Engineer: The target is the KH type-2 domain of small ribosomal subunit protein uS3 from Methanospirillum hungatei JF-1, and the binder is a nanobody.

Target: VERHLGHELKRAGYGGMDLIRTPLGTQVTIFAEKPGIVIGKGGKVVRTLTQDLATTYGVESPQIEVQQVD

Starting nanobody: QVQLVESGGGLVQPGGSLRLSCAASGFTFSKYWMYWVRQPPGKGLEWVSGILDDEDNTIYADSVEGRFTIIRDNDKKMVYLQMTSLKTEDTAVYYCAKGPFTFNPPRLHYEGQGTQVTVSS

Here is the predicted structure of the unmutated complex.
Amino acid sequence: VERHLGHELKRAGYGGMDLIRTPLGTQVTIFAEKPGIVIGKGGKVVRTLTQDLATTYGVESPQIEVQQVD
Amino acid sequence: QVQLVESGGGLVQPGGSLRLSCAASGFTFSKYWMYWVRQPPGKGLEWVSGILDDEDNTIYADSVEGRFTIIRDNDKKMVYLQMTSLKTEDTAVYYCAKGPFTFNPPRLHYEGQGTQVTVSS
């Protein structure tokens, strides 16, 4: 999962991710220098990432958060 | 201190329109992503819409897309929610929130009392 994200998000300045299991699912925090690229216009990129995490990588009920890093 | 003050709610008939306002102060408004989150009667918080720090990147829950428009004015430090084609299921207290990008309402920062929107015949 993290290796794939690093490749796909390189232009966003991908700085890593943190996964935390919660009672409601899995919180996935993506750290990026350019959060707008992670999110995409209208949220298209981040919604696709959420689906990929759930279907391709088996992450249970993923909820993405994006935080900016310098 | 951080303040978020919601207003503009009211009673409308189905099919009607309302415009909600959120006045922000006490923080660097243009650095934060802003959201509308609602709480229907007897239910938990439901994410409605978000707008990024630029005024053009808007995101909507499927249930409101095409009917609601989120707008921000960085100069006036205001966020708006223009609601049209309102349905009875849109009845809720609407909150303005700020925070990192997330679809998870408990992760957001709330300061206001919310504004009540009631859609009823």

Where is the site?

Analyst: It spans the target's helical Ile39, Val46 and Arg47, the Gly40 to Gly43 loop, and strands carrying Gln27 and Gln63 to Gln67. Numbering is sequential along each chain, with no antibody scheme. All structures and outcomes here are computed, with no lab measurement behind them.

Engineer: In the binder's CDR2, Asn57 hydrogen-bonds to the backbone of target Gly40 and Gly42 and rests against Lys41. Would asparagine 57 to aspartate be expected to raise or lower binding?

Analyst: Neither; predicted binding stays about level, so the start remains our baseline. Aspartate only grazes Lys41 and loses both hydrogen bonds, suggesting they contribute little.

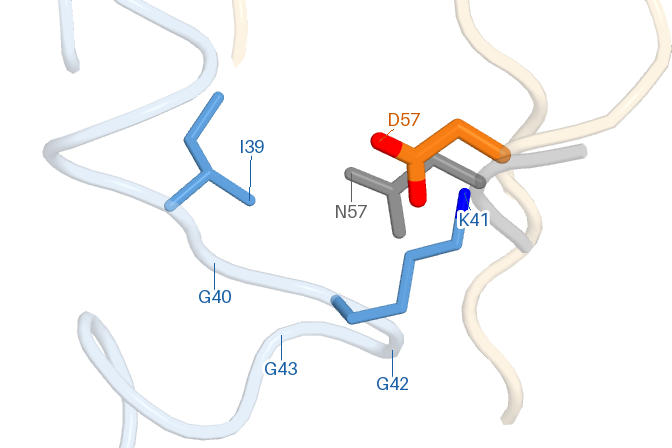
Asparagine 57 to aspartate, with the old side chain gray, the new one orange, and target Ile39 to Gly43 blue. In every panel, a dashed line is a polar contact in that particular model; some don't hold up in repeat predictions, and the text doesn't count them.

Engineer: In CDR3, Phe103 lightly touches target Val46, Arg47 and Ile64. What's phenylalanine 103 to aspartate likely to do to binding?

Analyst: Diminish it, by the prediction. No reliable pose emerges, but a charge probably sits badly beside valine and isoleucine.

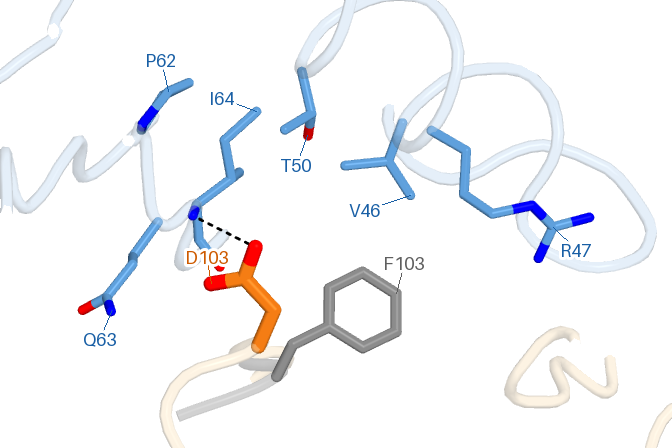
Phenylalanine 103 to aspartate, with target Val46, Arg47 and Ile64.

Engineer: Binder Ile59 lies against target Gly42 and Gly43. If isoleucine 59 to phenylalanine were built, would it beat the baseline?

Analyst: Probably not; it's predicted to fall short. Its contacts are uncertain, but a ring may be too bulky against that backbone.

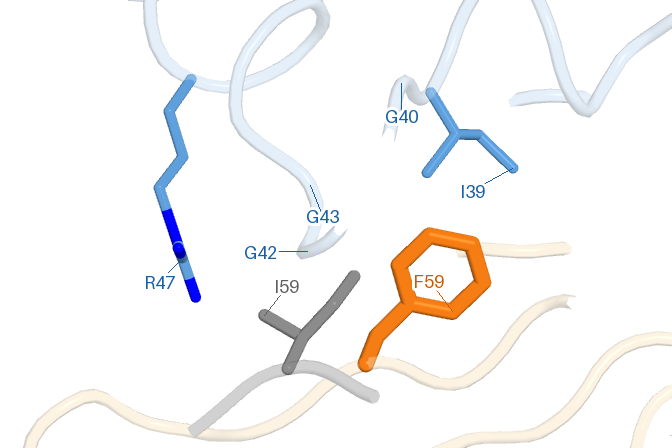
Isoleucine 59 to phenylalanine, with target Gly42, Gly43 and Arg47.

Engineer: Binder Arg107 hydrogen-bonds to target Gln27 and forms a salt bridge with Glu65. Would arginine 107 to threonine, plus asparagine 57 to serine at the target's glycine loop, raise or lower predicted binding?

Analyst: Lower it, most likely, with no dependable pose. Threonine is short and uncharged, so losing the salt bridge is plausible, though neither mutation is isolated.

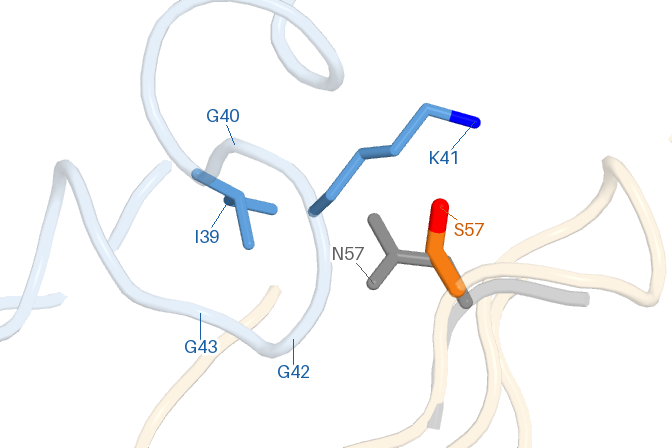
Asparagine 57 to serine, with target Gly40, Lys41 and Gly42.

Engineer: Binder Phe101 nestles against target Ile39, Val46 and Val66, sharing a backbone hydrogen bond with Val66. Binder Asn104 hydrogen-bonds to target Gln63. What should phenylalanine 101 to valine with asparagine 104 to phenylalanine do?

Analyst: Likely diminish predicted binding. The geometry is unclear, but valine may underfill that hydrophobic patch, and phenylalanine cannot replace asparagine's side-chain hydrogen bond.

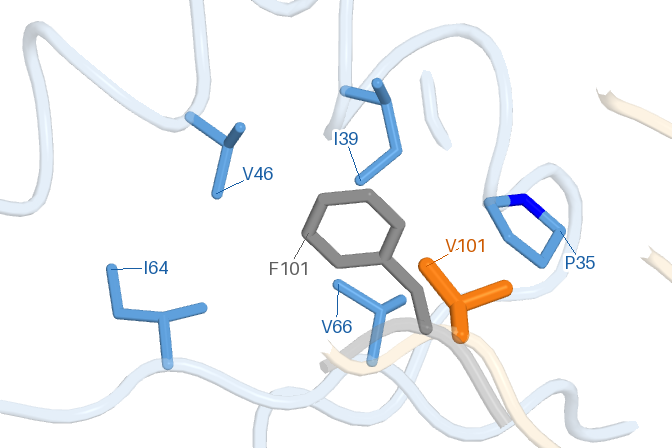
Phenylalanine 101 to valine, with target Ile39, Val46 and Val66.

Engineer: Binder Pro100 sits against target Glu65. Would proline 100 to lysine, with asparagine 57 to glutamine at the glycine loop, beat the baseline?

Analyst: Probably not; this candidate is expected to trail, and its placement is uncertain. Lysine could complement glutamate, but losing proline may loosen CDR3, and the longer glutamine could also matter.

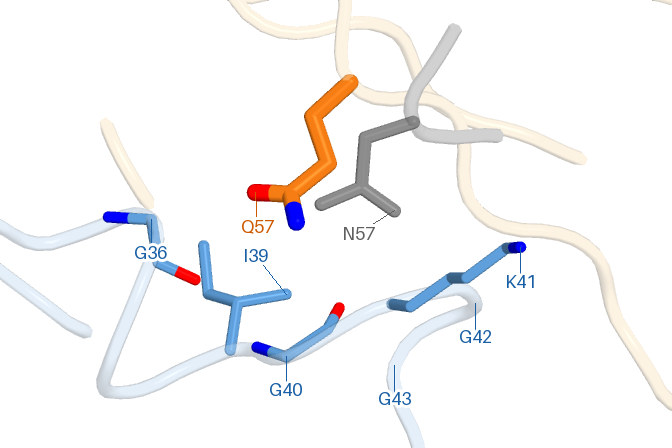
Asparagine 57 to glutamine, with target Gly40, Lys41 and Gly42.

Engineer: Back at the residues facing the target's hydrophobic patch and Gln63, would phenylalanine 101 to asparagine with asparagine 104 to leucine raise or lower binding?

Analyst: Lower it, the prediction says, without settling on a pose. A polar group facing hydrophobic residues and a nonpolar one facing glutamine both look mismatched.

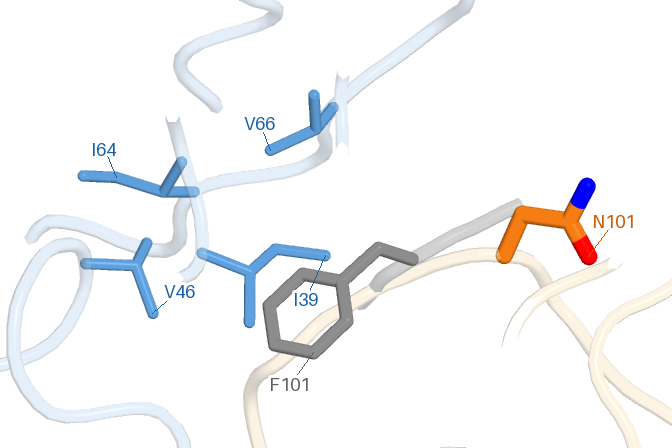
Phenylalanine 101 to asparagine, with target Ile39, Val46 and Val66.

Engineer: What's phenylalanine 101 to leucine, alone on that patch, likely to do?

Analyst: Weaken predicted binding. The new contacts are unresolved, but since leucine is hydrophobic too, the ring's size or flat shape seems to matter.

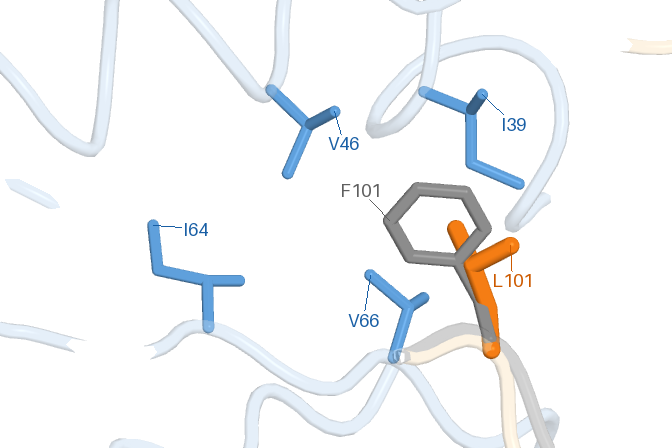
Phenylalanine 101 to leucine, with target Ile39, Val46 and Val66.

Engineer: Would a candidate with phenylalanine 101 to methionine at the patch and arginine 107 to lysine at the salt bridge outdo the baseline?

Analyst: Probably not; its computed binding is weaker and its pose doubtful. Methionine lacks the ring, and lysine keeps the charge with fewer hydrogen-bonding options. Either could be responsible.

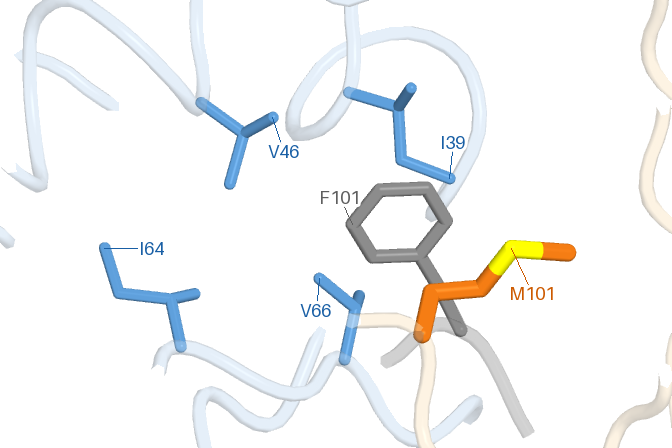
Phenylalanine 101 to methionine, with target Ile39, Val46 and Val66.

Engineer: At those same contacts, would phenylalanine 101 to tyrosine with arginine 107 to glutamine be expected to raise or lower binding?

Analyst: Lower it, most likely, with no trustworthy structure predicted. Burying a hydroxyl may be costly, as may losing the charge opposite target Glu65.

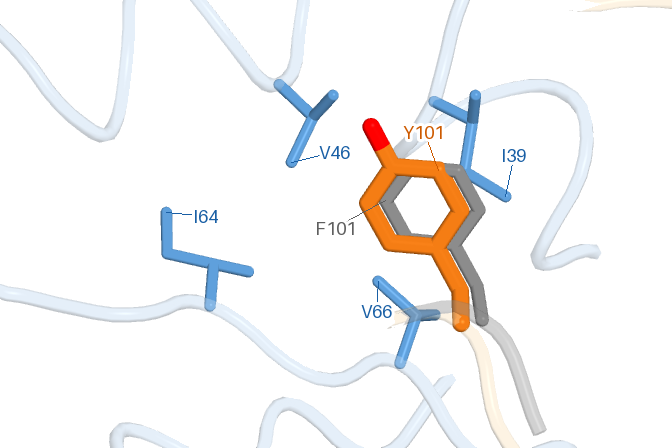
Phenylalanine 101 to tyrosine, with target Ile39, Val46 and Val66.

Engineer: What about proline 100 to leucine, beside target Glu65, together with phenylalanine 101 to threonine on the patch?

Analyst: Predicted binding diminishes. The loop can't be placed reliably, but it may suffer from losing proline's rigidity, the ring's surface, or both.

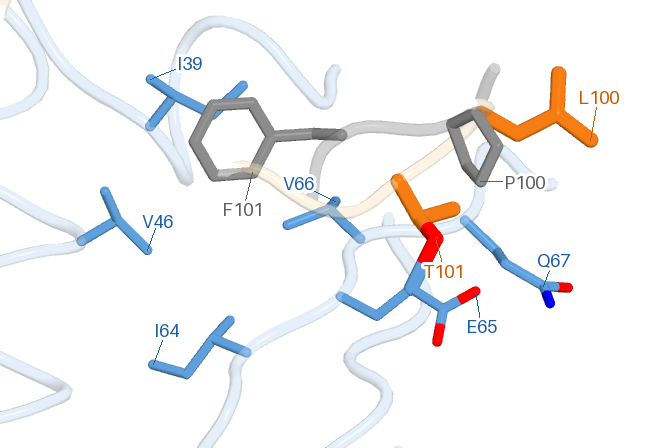
Proline 100 to leucine and phenylalanine 101 to threonine, with target Ile39, Val46, Glu65 and Val66.

Engineer: In CDR2, Thr58 just brushes target Gly42. Would threonine 58 to asparagine beat the baseline?

Analyst: Probably not; they're predicted to be about even, so the baseline stays. The light contact persists while binder Asn57 loses its hydrogen bonds to target Gly40 and Gly42, again suggesting those are dispensable.

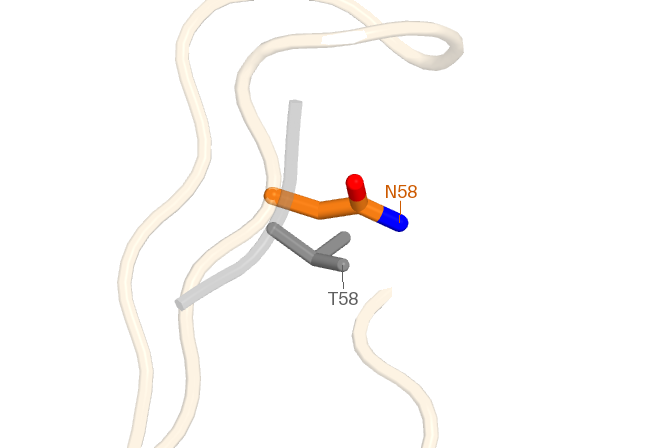
Threonine 58 to asparagine, with no target residue near enough to draw.

Engineer: Binder Thr102 leans on target Glu65. Would threonine 102 to valine raise or lower binding?

Analyst: It's expected to lower it. No clear pose results, but the two side chains are similar in shape, which points to a role for the hydroxyl.

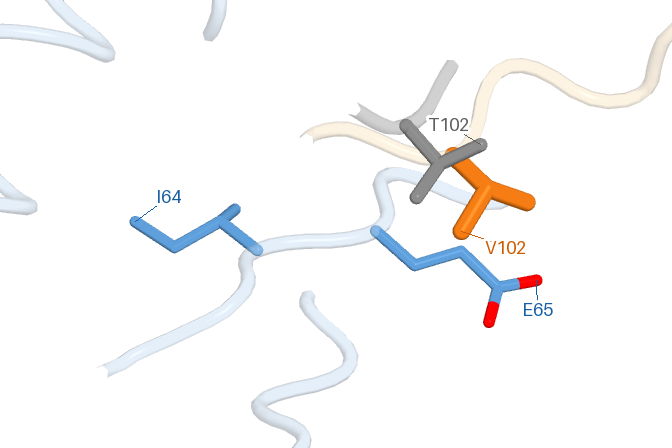
Threonine 102 to valine, with target Ile64 and Glu65.

Engineer: What's threonine 102 to tyrosine likely to do at that contact?

Analyst: Reduce predicted binding, with uncertain contacts. Tyrosine has a hydroxyl, but on a long ring, so this position may need something small as well as polar.

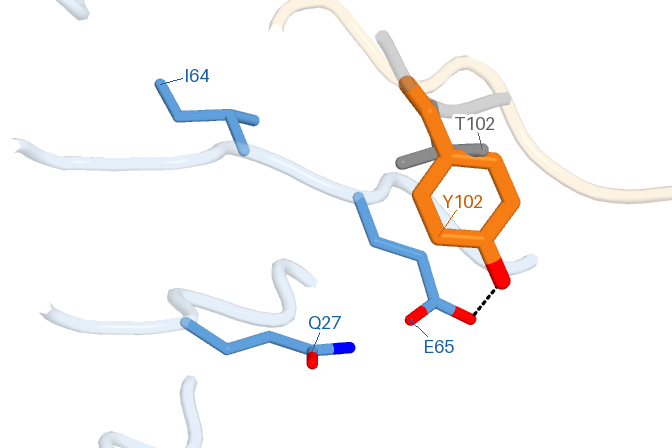
Threonine 102 to tyrosine, with target Gln27, Ile64 and Glu65.

Engineer: Neither Glu55 in CDR2 nor Pro106 in CDR3 steadily touches the target. Would glutamate 55 to glycine with proline 106 to arginine beat the baseline?

Analyst: Most likely, yes; predicted binding improves, and both mutations enter the baseline. Gly55 has no steady contact, Arg106 skims target Leu24, and binder Phe103 now packs against target Arg47. The loops may settle differently, but neither mutation can take sole credit.

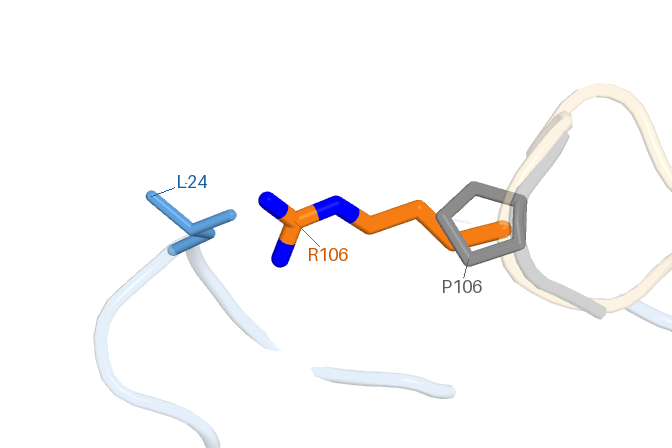
Proline 106 to arginine, with target Leu24.

Engineer: Binder Pro100 and Thr102 both rest on target Glu65. Against this new baseline, would proline 100 to methionine with threonine 102 to arginine raise or lower binding?

Analyst: Lower it sharply, by the prediction, leaving no credible pose. Arginine could pair with glutamate, but two long side chains may disrupt the loop's fit along the strand.

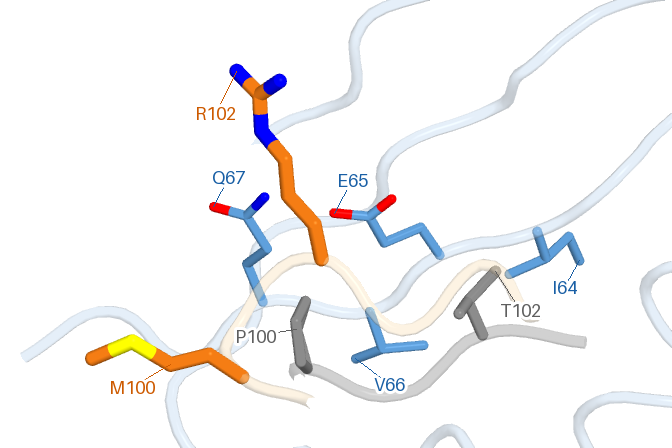
Proline 100 to methionine and threonine 102 to arginine, laid onto the earlier design's pose, with target Ile64 to Gln67.

Engineer: In CDR1, Trp33 presses against target Ile39. What's tryptophan 33 to aspartate likely to do?

Analyst: Greatly enhance predicted binding, so it joins the baseline. Asp33 makes no steady target contact, but binder Leu52 now meets Ile39. Removing the bulky ring may let the surfaces fit better, though the contacts hardly explain so large a gain.

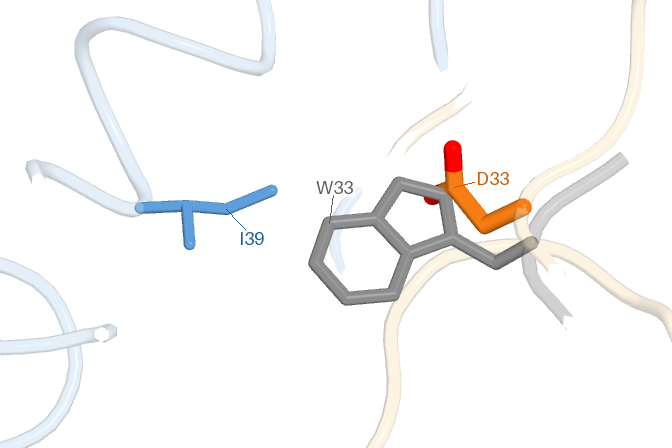
Tryptophan 33 to aspartate, with target Ile39.

Engineer: Which candidate is best overall?

Analyst: The one combining tryptophan 33 to aspartate, glutamate 55 to glycine and proline 106 to arginine. It's predicted to bind far better than the start, with moderate confidence in the interface.

Its sequence: QVQLVESGGGLVQPGGSLRLSCAASGFTFSKYDMYWVRQPPGKGLEWVSGILDDGDNTIYADSVEGRFTIIRDNDKKMVYLQMTSLKTEDTAVYYCAKGPFTFNPRRLHYEGQGTQVTVSS

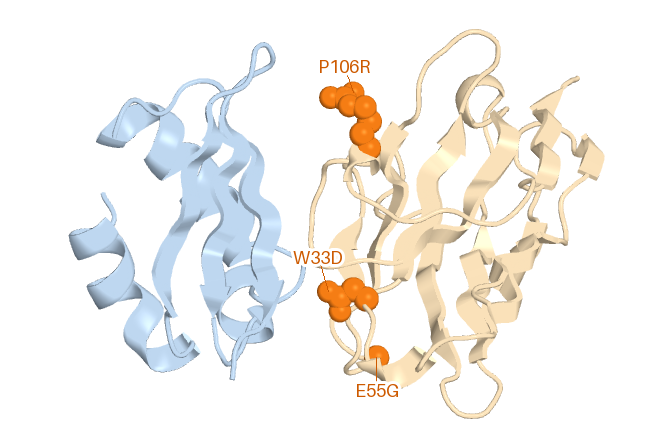
The final complex, with the target pale blue, the binder pale orange, and side chains that differ from the start as orange spheres.

Engineer: So what does this target want from a binder?

Analyst: The predictions favor a CDR3 lying along the target's strand, with Phe101 on the Ile39, Val46 and Val66 patch and Phe103 against Val46 and Arg47. They favor small, polar Thr102 beside target Glu65. Rigid Pro100, Asn104 bonding to target Gln63, and positive Arg107 reaching target Gln27 and Glu65 also look worth keeping, though the evidence comes only from paired mutations.

Elsewhere on the binder, they favor Ile59 over a ring at the glycine loop, aspartate over tryptophan at 33 with Leu52 covering target Ile39, and Gly55 with Arg106 as a pair. Positions 57 and 58 tolerate some polar swaps. They disfavor replacing Phe101, putting an acid at 103, and making 102 bulky or nonpolar.